User: The target is a bacterial Roadblock/LAMTOR2 domain-containing protein.

Target sequence: MYDTEQLNAIDNAILEHLIGAGIDHVIFMDLSGNAIAKHSNGKTDLDATSFAALAAGNFAAVDAMARLVGESEFSLLFHKGEKLSIHFSKVTEDTLLISMFGKNISLGLVRLKVAETIEEINRVLS

Starting nanobody: EVQLLESGGGEVQPGGSLRLSCAASGFTFSDYRVHWYRQAPGKQREWVSTINSGGTKMYAESVKGRFTISRDNAKNTLYLQMSSLRAEDTAVYYCAREDRIRDFEIVWGQGTLVTVKP

Here is the predicted structure of the unmutated complex.
């Protein structure tokens, strides 16, 4: 699966690029909802197990919807709440990076930071 | 028992400097990623800085260039050197140890108060 060095590098990438930019919670997980890494800014607790399972189901449903309308995938999966928003991104064919953030950071900056993080994670996994 | 004890907090003027220490016991300090968090009055706790077991240092954007994290594994001690302090740096600073993926549990210290007088 992942060795200790890979896990440390994934953790470092998430902390540096995402948590350090003001994103509140980040989960790196497989498509079945198993968390591989999770980090937070410490502001609130999150039931990561329940959230990851729901996020996997949400992604699977949206992925199926894309096939029904003739898309291979949607380029943006994003839920905007009044206080918090959730951004989904594929990292590998089998993994997702989920970012939860508030009004202190724009979706545009989140997308930029997520792209940087994904690039670094894929470099470590190669 | 895992224990983290912060010290070095106090009052300082804007632009001043402070060095925080965190004495760790009850675990193999050198094996763990350790963190500084802070909580300002009326606000939620926020991540400040992390140093991993290999010595790689990470910082929140709000403190980058002003704060330096370091560790002395021989003394089981984590440090935060703070400089160019601002009023918004006023907070209780917490030392924390994080277990990895298993349960995302954070072990917290009791905190040390830093007050930057406007």
């Amino acid at each position: 699966m992942y060795d200790t060095e890979q896990l440390n590098a994934i953790d470092n990438a998430i902390l540096e690029h995402l948590i350090g930019a003001g994103i509140d919670h980040v989960i790196f997980m497989d498509l079945s909802g198993n968390a591989i890494a999770k980090h937070s800014n410490g502001k609130t607790d999150l039931d990561a197990t329940s959230f990851a399972a729901l996020a996997a189901g949400n992604f699977a449903a949206v992925d199926a919807m894309a096939r029904l309308v003739g898309e291979s995938e949607f380029s943006l999966l994003f839920h905007k709440g009044e206080k918090l928003s959730i951004h989904f991104s594929k990292v590998t064919e089998d993994t997702l990076l989920i970012s939860m953030f508030g009004k202190n950071i724009s979706l545009g900056l989140v997308r930029l930071k997520v792209a940087e993080t994904i690039e670094e994670i894929n470099r470590v996994l190669s | 028992e895992v224990q983290l004890l912060e010290s070095g907090g106090g009052e300082v003027q804007p632009g001043g400097s402070l060095r925080l220490s965190c004495a760790a016991s009850g675990f193999t300090f050198s094996d763990y990623r350790v963190h500084w968090y802070r909580q300002a009055p009326g606000k939620q706790r926020e991540w400040v800085s992390t140093i991993n077991s290999g010595g790689t240092k990470m910082y929140a954007e709000s403190v980058k260039g002003r704060f330096t994290i370091s560790r002395d594994n021989a003394k089981n001690t984590l440090y935060l050197q703070m400089s160019s302090l601002r009023a918004e740096d006023t907070a209780v600073y917490y030392c924390a140890r994080e277990d990895r993926i298993r349960d995302f549990e954070i072990v917290w210290g009791q905190g040390t108060l830093v007050t930057v007088k406007p």

Model: All structures and binding effects here come from computation rather than measurement.

User: What does Arg33Lys/Phe104Asp do to the binder?

Model: Predicted affinity is lower. Neither the start nor this CDR1 and CDR3 mutant can be placed reliably on the target, so contacts cannot explain why.

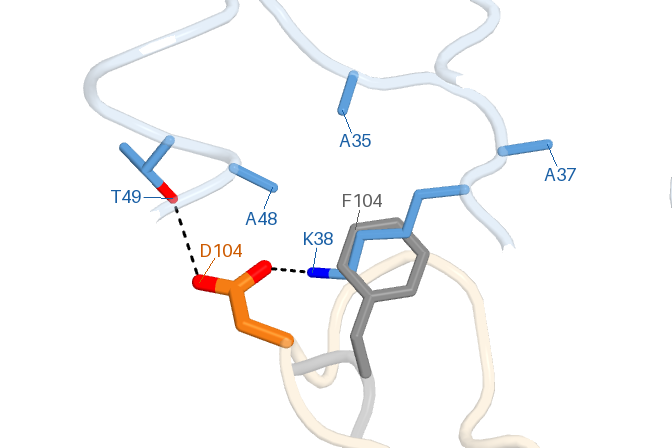
Phe104Asp near target Ala35, Ala37 and Lys38, with the old side chain gray, the new one orange and target residues blue. Throughout, dashed lines are the polar contacts of just the one model drawn; some don't hold up in repeat predictions, and the text doesn't count them.

User: And Met58Ile/Ile101Glu?

Model: Predicted affinity is far higher, making this the baseline. The binder now adopts a defined position, with Ile58 in CDR2 against target helix residues Asn12, Leu15 and Glu16. Its Glu101 in CDR3 makes no lasting contact. A branched side chain may suit that helix, but neither edit can be credited alone.

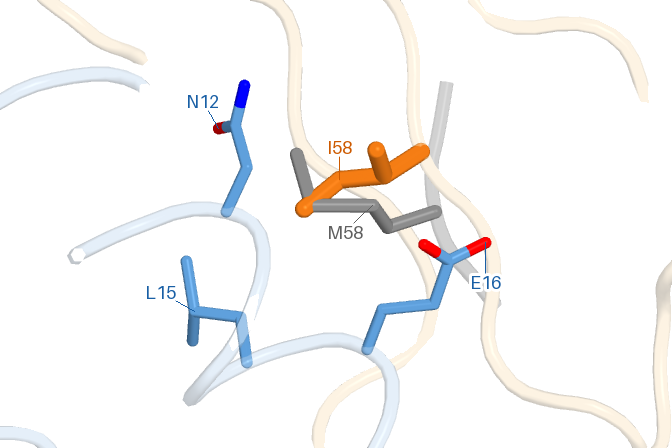
Met58Ile beside target Asn12, Leu15 and Glu16.

User: What about Arg100Val?

Model: It gives much lower predicted affinity. This CDR3 arginine lies against target Leu7, forms a salt bridge with Asp11 and hydrogen-bonds to the Ile36 backbone. Short, nonpolar valine replaces none of this, and the binder shifts.

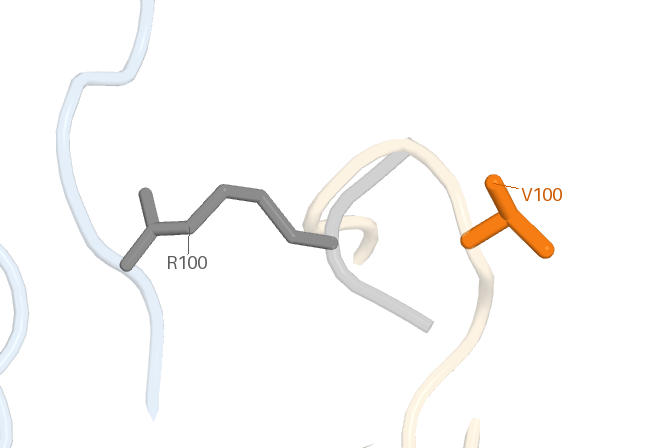
Arg100Val, with the old binder overlaid on the new pose.

User: How does Ile58Val/Phe104Pro fare?

Model: Predicted affinity is far lower. Valine keeps target Asn12 and Leu15 but loses Glu16, while proline gives up phenylalanine's packing against target Ala37 and Lys38. Binder Arg100 also loses its backbone hydrogen bond, so proline may distort CDR3.

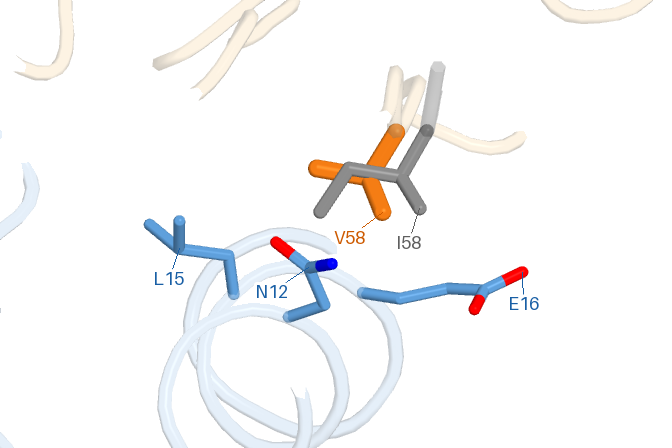
Ile58Val beside target Asn12, Leu15 and Glu16.

User: And Arg33Leu/Asp103Gly?

Model: This mutant has much lower predicted affinity and no reliable placement. In the baseline, Arg33 hydrogen-bonds to target Asn8 and pairs with Asp11, while binder Asp103 in CDR3 pairs with target Lys38. Removing these charges together may leave the loops poorly anchored.

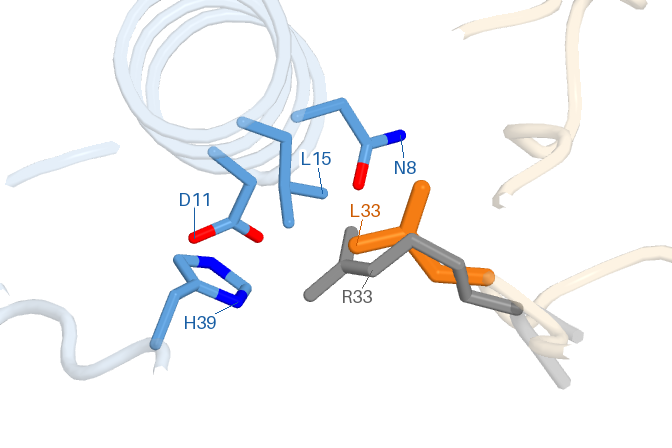
Arg33Leu near target Asn8, Asp11, Leu15 and His39.

User: What happens with Val34Ile/Arg100Tyr?

Model: Predicted affinity is far lower. Position 34 in CDR1 has no stable contact either way, and tyrosine loses all of arginine's, the likelier cause. Binder Phe104 trades target Ala37 for His39 and Ser40, which apparently does not compensate.

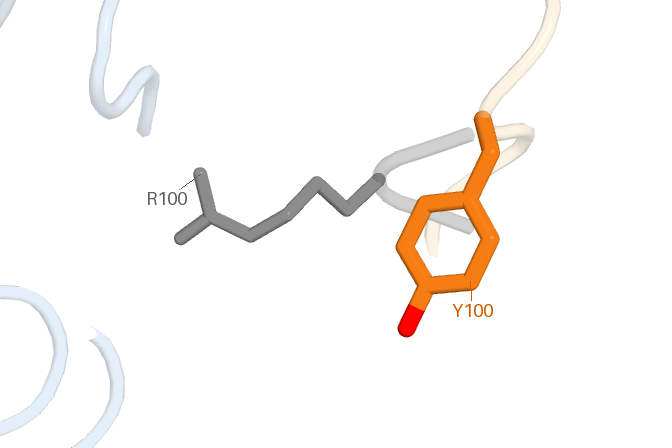
Arg100Tyr, with the old binder superimposed on the new pose.

User: And Asn52Asp?

Model: Predicted affinity is higher, and the edit joins the baseline. This CDR2 residue keeps its hydrogen bond to target Asn12 and now rests against Asn8, while binder Arg45 gains contact with target Gly42. Aspartate has nearly asparagine's shape and forms no salt bridge here, so the gain may reflect a closer fit.

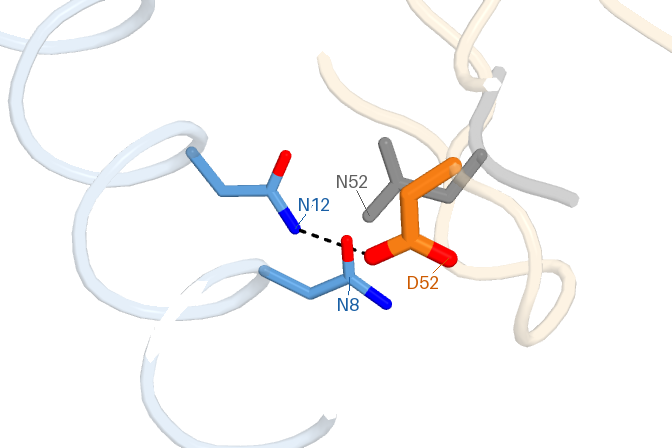
Asn52Asp beside target Asn8 and Asn12.

User: What does Thr50Glu do?

Model: It leaves predicted affinity much lower. Either residue at this CDR2 position touches target Leu15, and binder His35 now does too. The likely cost is burying a larger, charged group against a hydrophobic side chain.

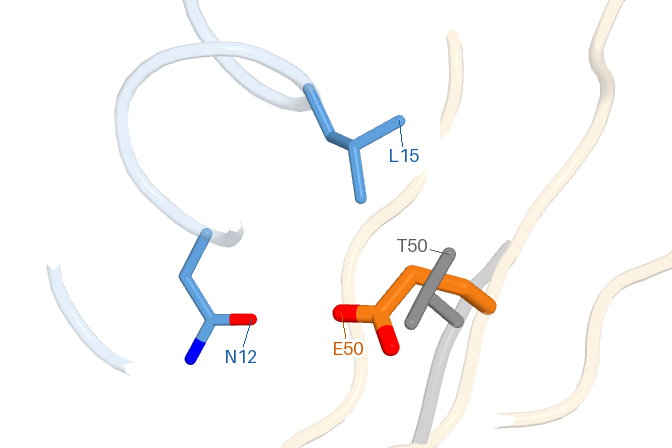
Thr50Glu near target Asn12 and Leu15.

User: How about Arg33Leu/Ile58Val?

Model: Predicted affinity is about the same, so the baseline stays. Leucine still touches target Asp11 but loses the salt bridge and the hydrogen bonds to Asn8 and Asn12. Valine keeps isoleucine's partners. Binder Glu98 no longer sits near the like-charged target Asp11, which might offset the losses.

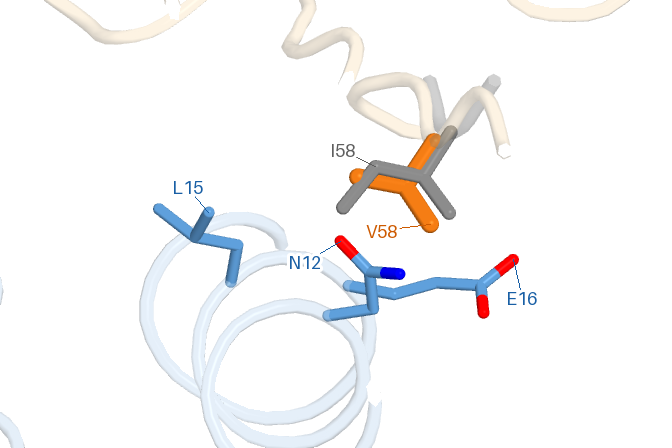
Ile58Val beside target Asn12, Leu15 and Glu16.

User: And Arg100Glu/Phe104Leu?

Model: Predicted affinity is far lower. Glutamate loses arginine's contacts and could be repelled by target Asp11. Phenylalanine covers the target from Ala35 through Lys38, whereas leucine only grazes Lys38. Binder Asp103 loses its salt bridge too.

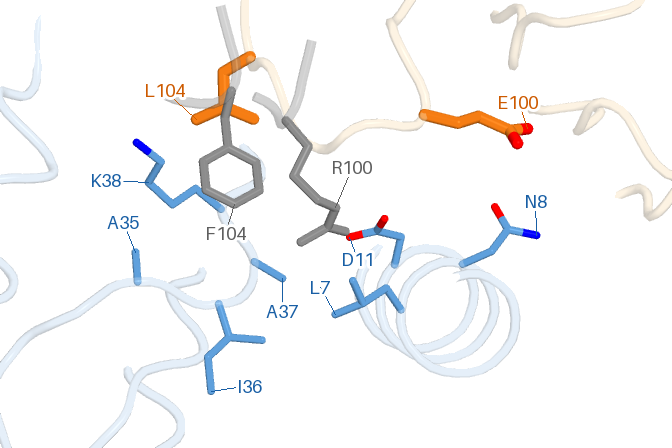
Arg100Glu/Phe104Leu near target Leu7, Asp11 and Ala35 through Lys38.

User: What about Arg33Lys/Phe104Leu?

Model: The result is much lower predicted affinity. Lysine retains hydrogen bonds to target Asn8 and Asn12 but loses Asp11, and leucine makes no persistent contact. Preserving charge and hydrophobicity seems insufficient when both shapes change.

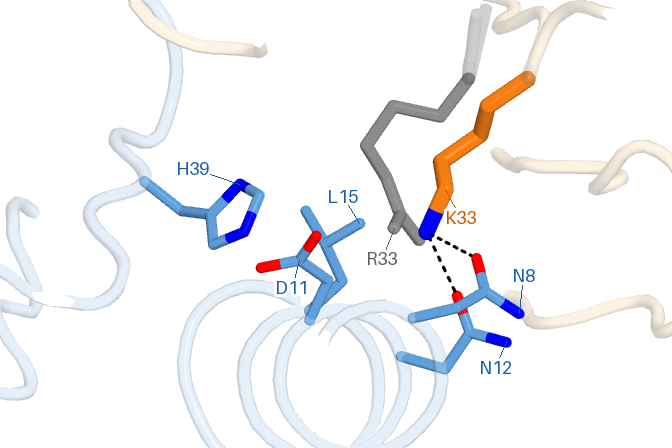
Arg33Lys near target Asn8, Asp11 and Asn12.

User: How does Asp52Gln/Arg100Met compare?

Model: Predicted affinity is far lower. Glutamine keeps aspartate's contacts and adds a hydrogen bond to the target's Asn8 backbone, but uncharged methionine keeps none of arginine's. The binder shifts, and its Trp47 loses a backbone hydrogen bond to target Asn41. As with the other replacements at 100, the missing arginine is the main suspect.

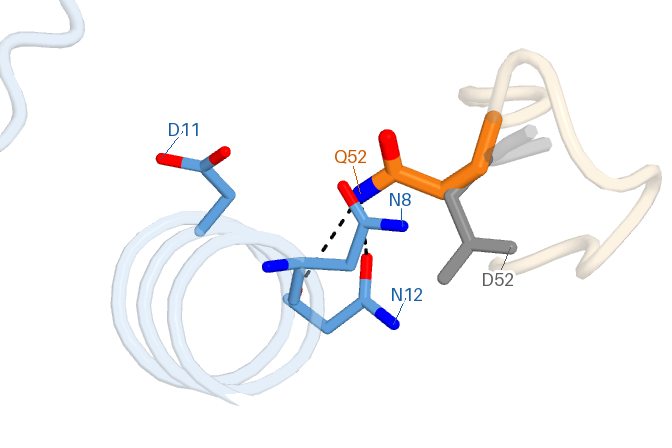
Asp52Gln near target Asn8, Asp11 and Asn12.

User: And Tyr59Lys?

Model: Predicted affinity is essentially unchanged, and the edit is not kept. Both side chains at this CDR2 position merely brush target Glu16. Binder Lys64 loses its salt bridge to that residue at little apparent cost.

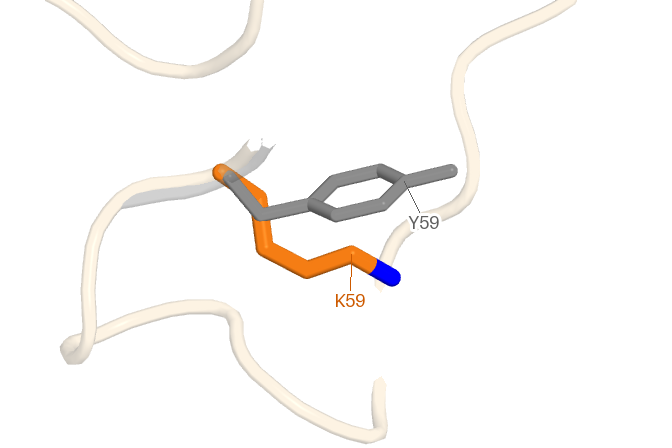
Tyr59Lys on the binder.

User: What happens with Asp52Ser/Ser53Ile?

Model: This mutant's predicted affinity is lower. Serine at 52 only skims target Asn12, and isoleucine at 53 cannot make the old hydroxyl's hydrogen bond to target Asn8. CDR2 probably needs these polar contacts with the helix.

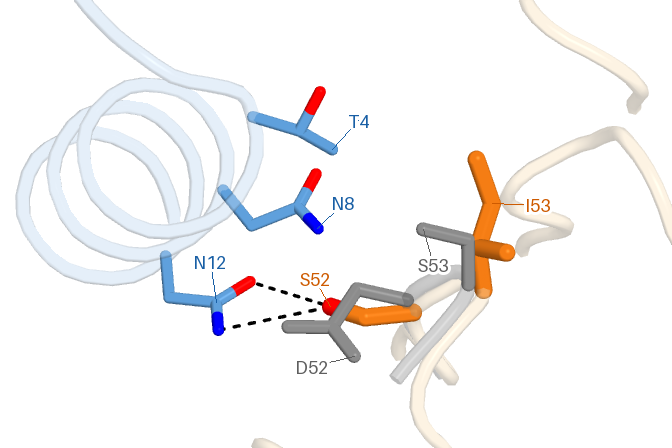
Asp52Ser/Ser53Ile near target Thr4, Asn8 and Asn12.

User: And Phe104Asp alone?

Model: Predicted affinity is lower. The ring's packing along target Ala35 through Lys38 shrinks to a glancing touch on Lys38. Despite that lysine's positive charge, the patch seems to prefer a broad nonpolar face to a small acid.

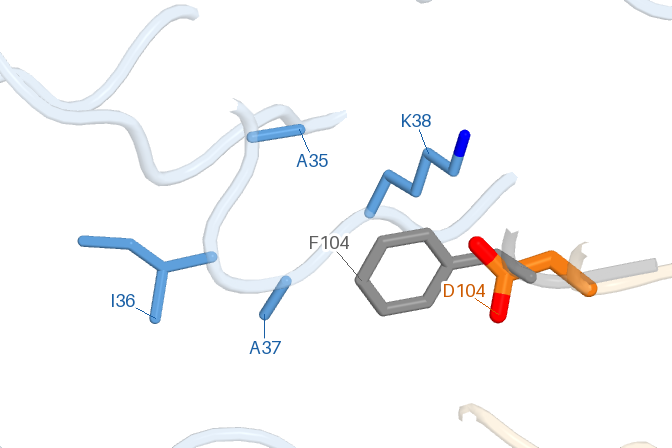
Phe104Asp beside target Ala35 through Lys38.

User: What about Ser53Thr/Ile58Val?

Model: It has higher predicted affinity and becomes the baseline. Threonine keeps the hydrogen bond to target Asn8 while adding a methyl group. Valine stays against target Asn12 and Glu16 but leaves Leu15. These contacts do not explain the gain or show which edit supplies it.

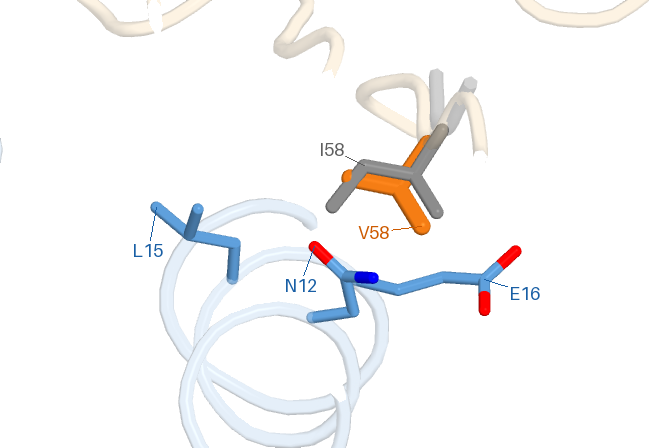
Ile58Val beside target Asn12, Leu15 and Glu16.

User: And Val58Leu/Phe104Gln?

Model: Predicted affinity is lower. Leucine reaches target Leu15, but glutamine loses the ring's packing. On the binder, Thr53 and Arg100 also lose hydrogen bonds and Asp103 its salt bridge, suggesting that both CDR2 and CDR3 loosen.

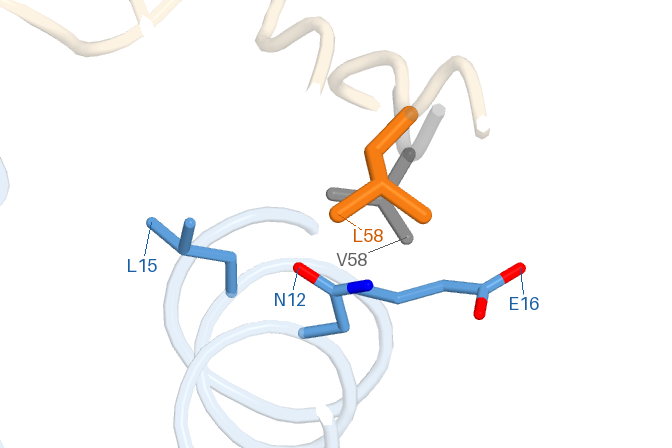
Val58Leu beside target Asn12, Leu15 and Glu16.

User: What does Gly54Thr do?

Model: Predicted affinity hardly moves, so glycine stays. Either residue makes only marginal contact with target Asn8, suggesting that this CDR2 position has room for a side chain but little use for threonine.

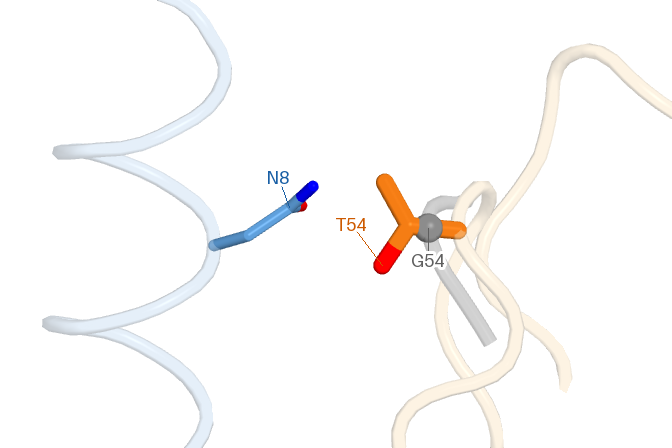
Gly54Thr near target Asn8.

User: Which design is best overall?

Model: The baseline carrying Asn52Asp/Ser53Thr/Met58Val/Ile101Glu, which has a confidently modelled interface and far higher predicted affinity than the start.

Its sequence is: EVQLLESGGGEVQPGGSLRLSCAASGFTFSDYRVHWYRQAPGKQREWVSTIDTGGTKVYAESVKGRFTISRDNAKNTLYLQMSSLRAEDTAVYYCAREDRERDFEIVWGQGTLVTVKP

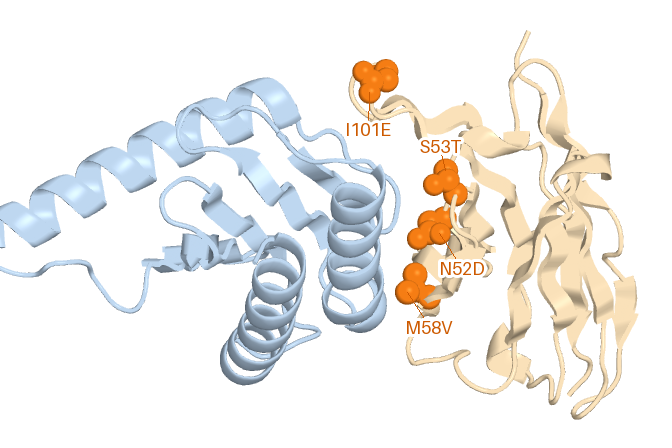
The final complex, with the target pale blue, the binder pale orange and side chains that differ from the start as orange spheres.

User: What does this target want from a binder?

Model: In CDR3, the predictions favor arginine at 100 to engage target Leu7, Asp11 and the Ile36 backbone, and phenylalanine at 104 to cover target Ala35 through Lys38. In CDR2, they favor aspartate at 52 and a small hydroxyl residue at 53, facing target Asn12 and Asn8, with valine or isoleucine at 58 against the same helix.

Binder Arg33 and Asp103 add salt bridges to target Asp11 and Lys38, though one mutant tolerates leucine at 33. The binder's framework also takes part, with Trp47 against target Leu15, Glu16, Ile19 and Gly20, and binder Glu61 paired with target Lys113, but no edit tests either.

The predictions argue against replacing the binder's Arg100 or Phe104, putting glutamate at 50 beside target Leu15, removing the charges at 33 and 103 together, or giving up the hydrogen bonds at 52 and 53.